# Design review: a minibinder for NTF2-related export protein 2-like

The target was NTF2-related export protein 2-like, from Xenarthra.

Target sequence: MDGNRDQISLLYIEEATLMWNGKPILGQKALNEFFTSLPASSFHVSAVDCQPVRHPEMNDQVQIRVLVVVCGTVKFEGKPQRNFHQTFILKQLPSSENTKWKIAHGCFRFQDWGQ

Starting binder sequence: LPPFSASNFEALLRKRGITSKPEMAAALVVFIVYLLLQSDMSRKEAIRELDEFAKSVKKSGNKDAMEIYREWRRRLQ

Predicted structure:
């Protein structure tokens, strides 16, 4: 099956960061290469929390960010099922042509490494 | 475990009282698209899940969320 992962980087701002199990991945190009390198996966979300966060105004505009925290299980093809925790910070961007919300920062970590 | 489903995700949000906050609707559409793109599913399956989640987005009246939904629905076709 052709995956859709080659489009995931489009959800991120150009200078986005992702911390994947302690490894920093910086910028859209690196994110695209990273996500396209992953095997196919199946996700099950067990819990989610979501809250708005206000950013201090730098000019006459209030910038709103949204924190999303998610946990559950993931099964990557050829690998055992694992628990995961994932956090996103999304920010609103000024735009008249396109989507106004993109992911600025992410953190992903497997949570079942205690064996 | 069952695969990702937008209705199950929406139920989780409802348990947390999150779905009543229209200011978060656009960010949640982006996050749903992220999960759909990362998951091993066909484009038609992803569109079905996105359309299911969009029912609550349409009720919210959030213009930005609807723009994100339409853009990604188009990209997935």

No experiment backs the structures or binding outcomes described here; all are computed predictions.

## The binder's loops and fourth helix

The M41I variant's predicted binding paralleled that of the parent sequence, meaning the best design so far, here the starting binder. Met41, in the loop after the binder's second helix, had hydrogen-bonded through its backbone to the target's Asn4. Ile41 only grazed Asn4, and the binder's Pro2 lost contact with the target's His44. Neither contact appeared essential.

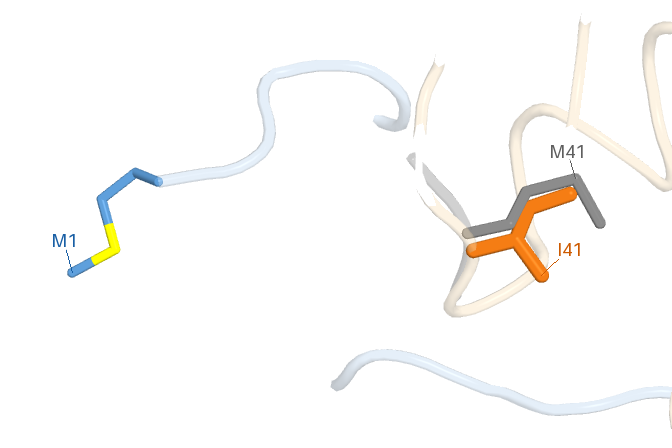
M41I near the target's Met1, with the old side chain in gray, the new one in orange and the target in blue. In every panel, a dashed line is a polar contact in that particular model; a bond that most other predictions lack is treated as absent in the text.

The D64N change seemed to do nothing for predicted binding. Asp64, in the binder's fourth helix, had only brushed the target's Gln92 and Trp101, whereas the neutral Asn64 rested against Thr99. Elsewhere, the binder's Pro2 gained a backbone hydrogen bond to the target's His44, and its Arg43 lost a hydrogen bond to Asn4. The binder kept Asp64.

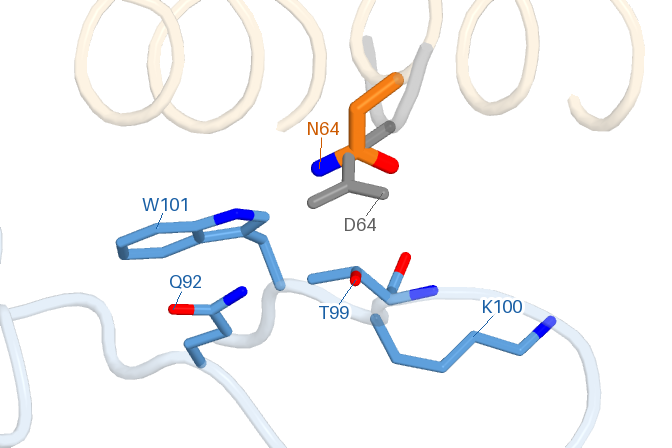
D64N with the target's Gln92, Thr99, Lys100 and Trp101.

With L1V, modelled binding persisted unchanged. Leu1, at the binder's N-terminus, had lain against the target's His44, Thr73 and Gln81. The shorter valine kept His44 and Gln81 but no longer reached Thr73, a contact that probably contributed little. Leucine stayed.

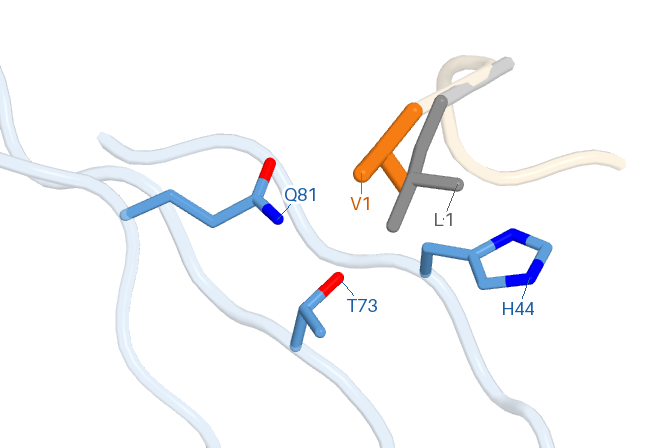
L1V with the target's His44, Thr73 and Gln81.

## Nonpolar contacts of the first and second helices

The V30Y variant was predicted to underperform the parent sequence by a wide margin. Val30, in the binder's second helix, had nestled among the target's Leu11, Leu90, Trp101 and Ile103. Tyrosine retained those partners, added Lys102 and hydrogen-bonded to the backbones of Leu11 and Trp101.

Its neighbours along the helix lost ground, however: Ala27 came away from the target's Leu90, Val33 from Leu11 and Tyr34 from Phe35. The likely explanation was that a large ring in a space suited to valine disturbed the seating of the helix, which the new hydrogen bonds could not offset. The change was dropped.

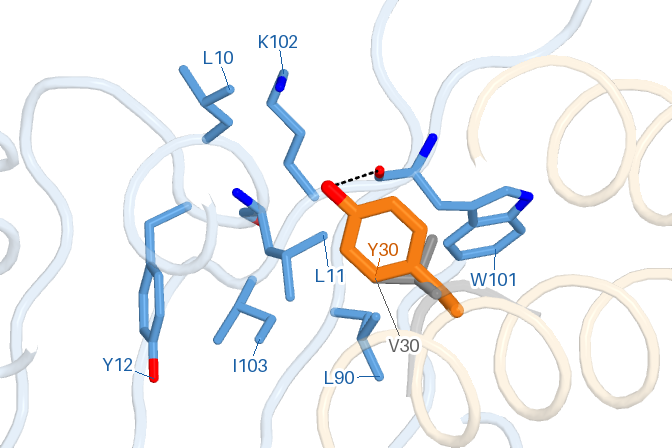
V30Y among the target's Leu10, Leu11, Tyr12, Leu90, Trp101, Lys102 and Ile103.

The L12I change appeared to leave predicted binding where it was. Leu12, in the binder's first helix, had packed against Val45 and Ser46 on a target strand. Isoleucine, which branches closer to the backbone, made only glancing contact with these and Val48, while the binder's Arg16 gained a hydrogen bond to the Val48 backbone. The parent sequence stood.

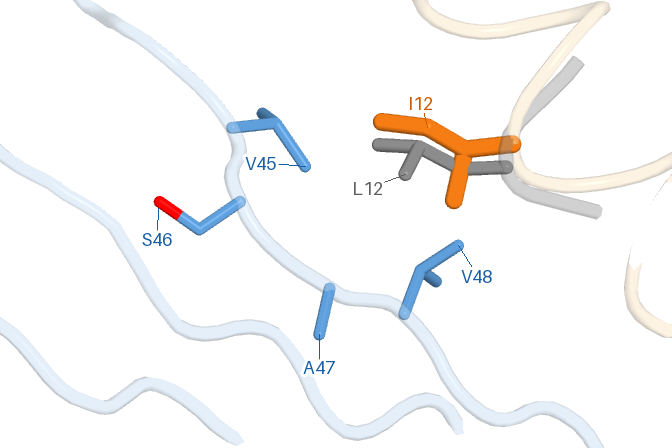
L12I along the target's Val45, Ser46, Ala47 and Val48.

## The third helix and the length of the second

For A46K, predicted binding improved relative to the parent sequence. Ala46, in the binder's third helix, had made no stable contact with the target. Lysine's long, flexible side chain could span the gap, and it hydrogen-bonded to the target's Asn4, whose amide oxygen is a natural acceptor for an ammonium group.

The binder's Leu35 also gained contact with the target's Phe43, and its Gln38 formed a bond between backbones with Ser41. In exchange, the binder's Pro2, Phe31 and Asp40 lost their packing against the target's His44, Val68 and Ala40, respectively. The new polar link plausibly drove the gain, though these adjustments may have shared in it. A46K was carried forward into the parent sequence.

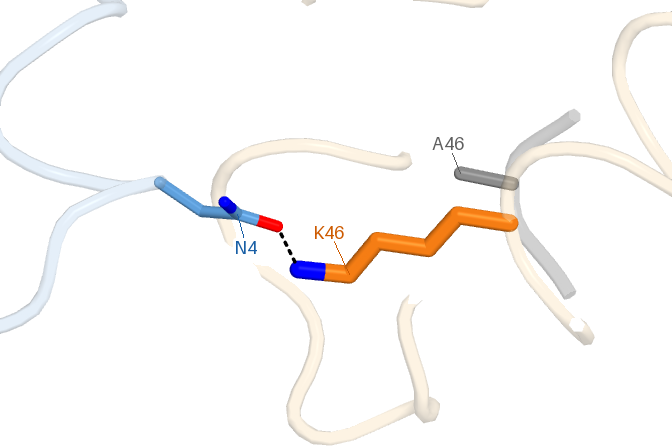
A46K with the target's Asn4.

The E23L variant's computed binding matched that of the new parent sequence. Glu23, early in the binder's second helix, had leaned on the target's Pro52, Val66 and Trp101. Leucine kept Pro52 and exchanged the others for Ile64. A nonpolar side chain might have been expected to suit such neighbours, but it moved the contact without an evident benefit, and glutamate remained.

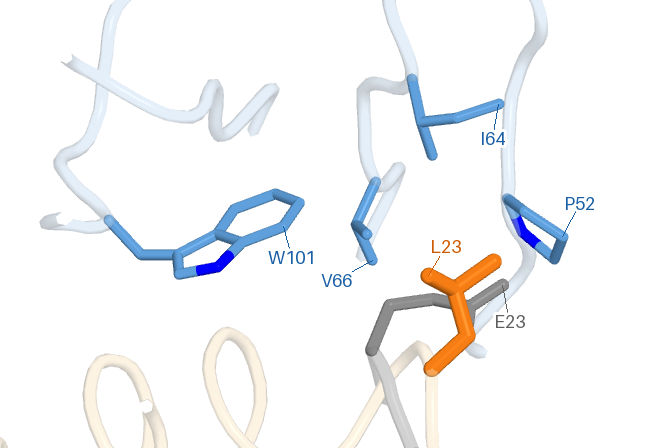
E23L with the target's Pro52, Ile64, Val66 and Trp101.

The L35M change seemed neutral in the prediction. Leucine and methionine, both nonpolar and similar in size, each packed against the target's Phe43 from the binder's second helix. Near the binder's N-terminus, Pro2 and Phe4 gained backbone hydrogen bonds to the target's His44 and Phe43, while its Gln38 lost hold of Ile8 and Ser41. These shifts may have cancelled, and the change was not kept.

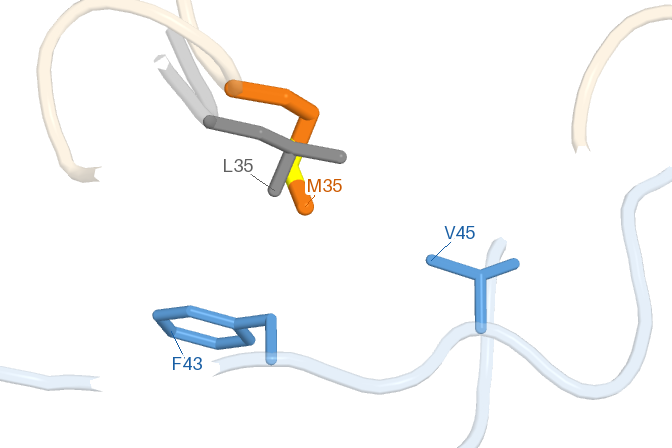
L35M with the target's Phe43 and Val45.

Under L37F, expected binding held steady. Leu37, near the end of the binder's second helix, had touched the target's Asn4, Gln7, Ile8 and Leu11. Phenylalanine kept all but Leu11. The binder's Arg75 picked up packing and a hydrogen bond with the target's Gln7, and its Asp40 bonded to the Ser41 backbone. There seemed to be room for a ring here but no reward for it, so leucine stayed.

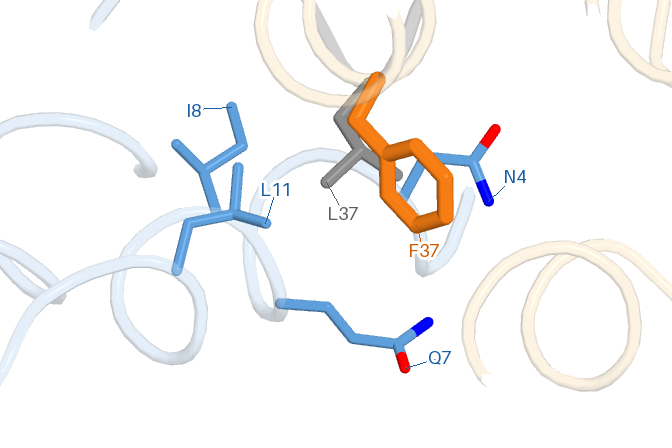
L37F with the target's Asn4, Gln7, Ile8 and Leu11.

## Polar edges and the surface around the target's Trp101

The R16K variant was predicted to bind on a par with the parent sequence. Arg16, in the binder's first helix, had formed a salt bridge with the target's Asp49, and lysine did the same. Either positive group apparently served, although no uncharged residue was tried to test the value of the bridge itself. Arginine was retained.

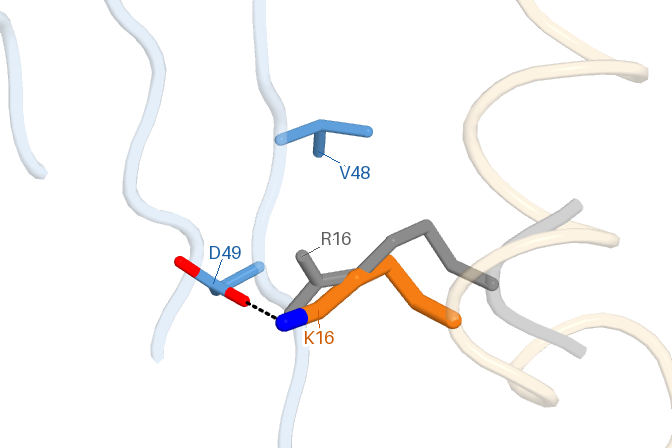
R16K with the target's Val48 and Asp49.

The E67R change seemed to make no difference to modelled binding. Glu67, in the binder's fourth helix, had scarcely reached Asn98 in a target loop; arginine both packed against it and hydrogen-bonded to it. The binder's Phe31 regained the target's Val68, and its Gln38 and Asp40 made backbone hydrogen bonds to Arg5 and Ser41. The contacts did not explain why these additions brought no gain, and the change was set aside.

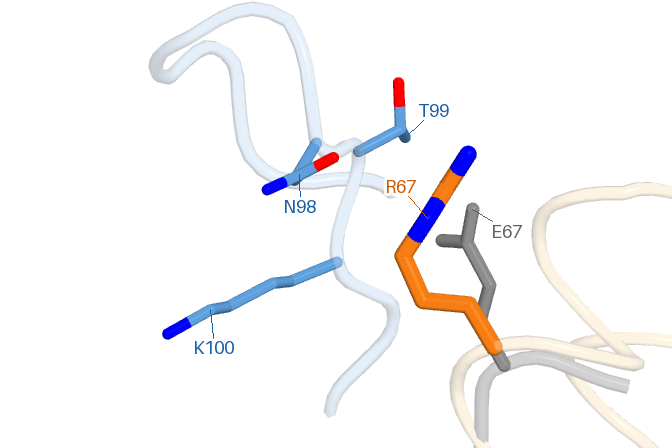
E67R with the target's Asn98, Thr99 and Lys100.

With A26M, predicted binding stayed level. Both alanine and methionine at this position in the binder's second helix touched the target's Trp101. The longer side chain found no new partner, and the binder's Val30 lost contact with the target's Leu11 and Trp101. Any benefit from the added bulk may have been spent in displacing that neighbour, and Ala26 remained.

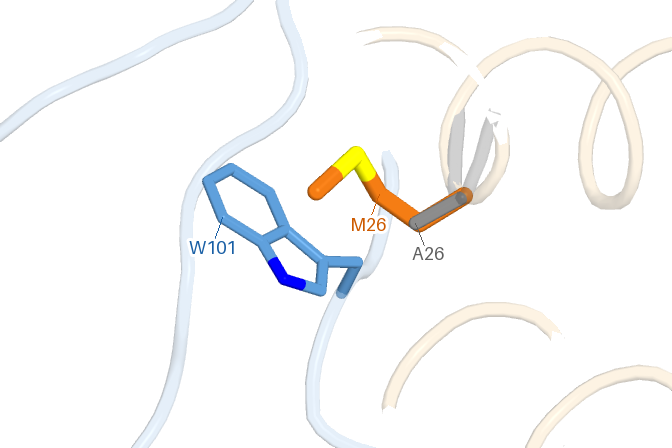
A26M with the target's Trp101.

The W72F variant's predicted binding was comparable to the parent sequence's. Trp72, in the binder's fourth helix, had covered Gln7, Leu10 and Leu11 on a target helix. The smaller ring reached only Leu11, but the binder's Arg75 moved onto Gln7 and Leu10, perhaps compensating. The binder's Leu37 and Ile68 also lost contact with the target's Leu11 and Trp101, respectively. Tryptophan was kept.

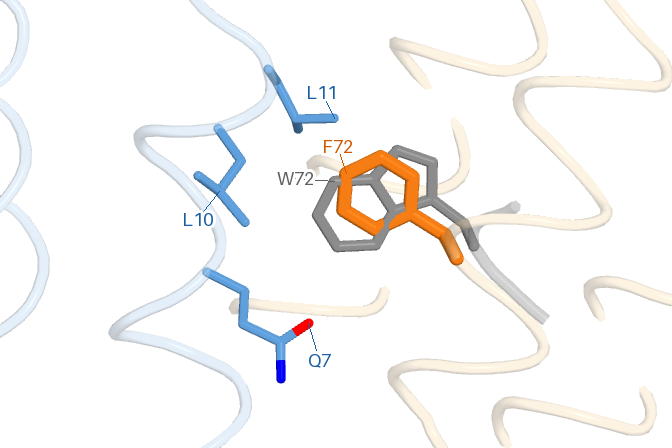
W72F with the target's Gln7, Leu10 and Leu11.

## The target's aromatic residues

The V33H change was predicted to help. Val33, in the binder's second helix, had touched only the target's Leu11. Histidine packed among Ile8, Leu11, Tyr12, Phe35 and Phe88 and hydrogen-bonded to Tyr12. Its ring probably suited this pocket because it offered a flat surface to the nonpolar walls and a polar nitrogen to the tyrosine.

The pose shifted as well, and contacts along the second helix passed to residues about one position earlier than in the starting binder. His33 took much of the site once held by Tyr34, Val29 took over from Val30 at the target's Leu11, Leu90, Trp101 and Ile103, and Val30 now faced Val68 and Phe88. The binder's Ala25 gained the target's Trp101 and its Glu23 gained Cys50, while its Met24 left Cys50 and Pro52. The improvement may therefore have reflected the reseated helix as much as the histidine's own contacts. V33H joined A46K in the parent sequence.

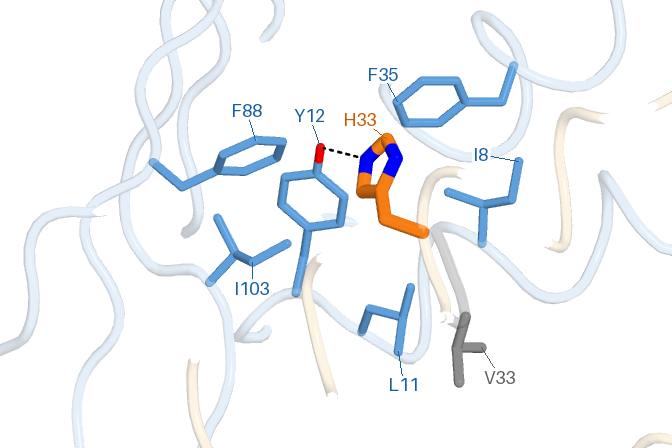
V33H among the target's Ile8, Leu11, Tyr12, Phe35, Phe88 and Ile103.

For Y34F, computed binding was essentially unaltered from this parent sequence. In the shifted pose, the binder's Tyr34 had packed against the target's Phe43, Val70, Phe84 and Phe88 and hydrogen-bonded to Gln86. Phenylalanine preserved the packing but lacked the hydroxyl for that bond, suggesting that the hydroxyl was dispensable while the ring stayed in place. The binder's Ser39 also lost a hydrogen bond to the target's Asp2. Tyr34 was retained.

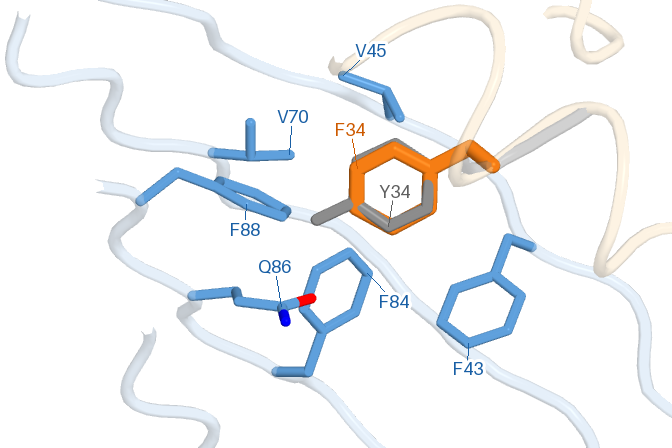
Y34F among the target's Phe43, Val45, Val70, Phe84, Gln86 and Phe88.

## The flanks of the interface

The R75L variant's predicted binding paralleled the parent sequence's. Arg75, near the end of the binder's fourth helix, had only skimmed the target's Gln7 and Leu10. Leu75 hydrogen-bonded to Gln7 through its backbone, which calls for no particular side chain. The positive charge appeared unimportant, but removing it offered no advantage, so arginine stayed.

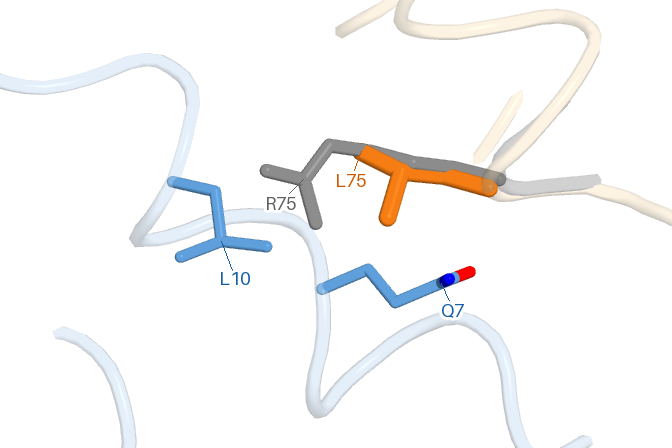
R75L with the target's Gln7 and Leu10.

The L12F change seemed to have no effect on expected binding. The binder's Leu12 now lay along the target's Val45, Ser46, Ala47 and Val48, and phenylalanine kept all but Val45. Taken with the earlier isoleucine, this suggested an open strand surface that accepted nonpolar side chains of several shapes. Leucine remained.

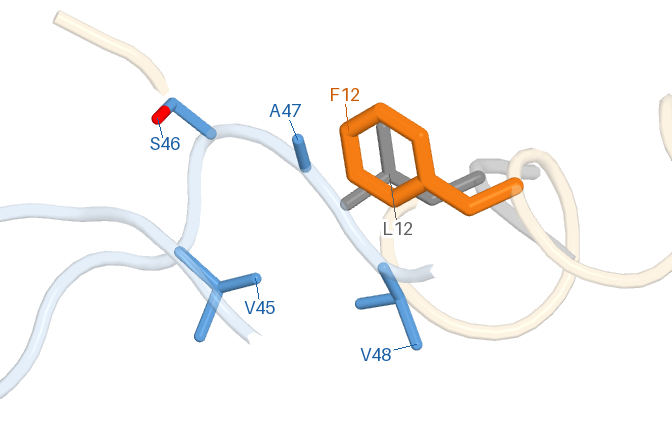
L12F along the target's Val45, Ser46, Ala47 and Val48.

With R75K, modelled binding persisted at the parent sequence's level. Like arginine, lysine made only faint contact with the target's Gln7 and Leu10, although the binder's Leu36 gained packing against Gln7. That arginine, leucine and lysine all fared alike implied that this side chain lay too far out to matter much. The change was not adopted.

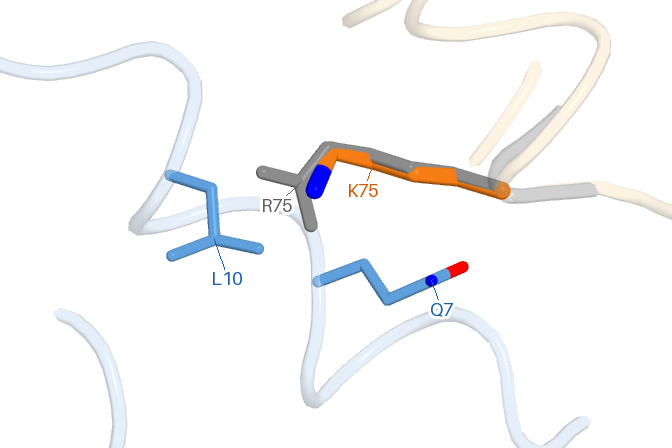
R75K with the target's Gln7 and Leu10.

The D40L variant was predicted to bind about as well as the parent sequence. Asp40, in the loop after the binder's second helix, had just brushed the target's Ser41, and leucine came no more than lightly against Ser41 and Ser42. Among scattered shifts, the binder's Lys46 gained packing with the target's Asn4, and its Ser39 lost the hydrogen bond to Asp2. The small polar serines presumably offered leucine little to bury against, and aspartate stayed.

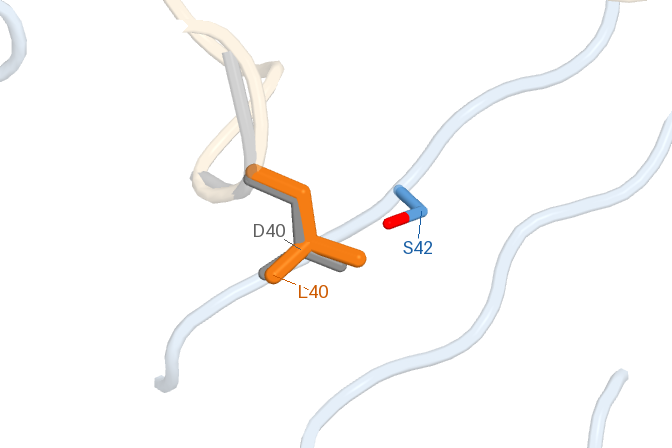
D40L with the target's Ser42.

## The resulting complex

The best design overall was V33H/A46K. It was predicted to bind far better than the starting binder, and its interface was modelled with confidence.

Final binder sequence: LPPFSASNFEALLRKRGITSKPEMAAALVVFIHYLLLQSDMSRKEKIRELDEFAKSVKKSGNKDAMEIYREWRRRLQ

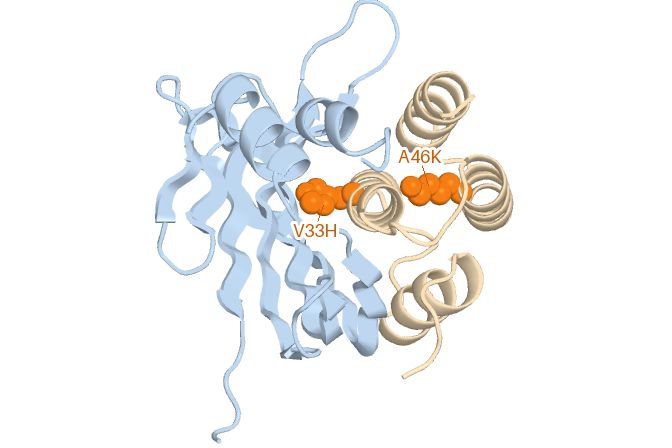
The whole final complex, with the target in pale blue, the binder in pale orange and the side chains changed by V33H/A46K as orange spheres.

## What the target wants from a binder

The predictions favored a helix seated closely on the target's nonpolar face. In the final pose, small side chains at binder positions 25, 26, 29 and 30 covered the target's Leu11, Val66, Val68, Phe88, Leu90, Trp101 and Ile103. Histidine at position 33 filled the pocket lined by the target's Ile8, Leu11, Phe35 and Phe88 while bonding to Tyr12. Beside it, either tyrosine or phenylalanine at position 34 suited the target's Phe43, Val70, Phe84 and Phe88.

Around that core, the models favored lysine at binder position 46, within reach of the target's Asn4. They accepted several nonpolar residues at position 12 against the Val45–Val48 strand. Before the pose shifted, they also accepted either arginine or lysine at position 16 opposite the target's Asp49, and tryptophan or phenylalanine at position 72 over its Leu11.

The predictions argued chiefly against a bulky ring in the site bounded by the target's Leu11, Leu90, Trp101 and Ile103, held first by the binder's Val30 and later by Val29. Tyrosine there added contacts of its own yet greatly weakened predicted binding. The changes tried at binder positions 1, 40, 41, 64, 67 and 75 brought no predicted gain, even when they added a hydrogen bond, so a new contact was best judged together with its effect on the seating of the second helix.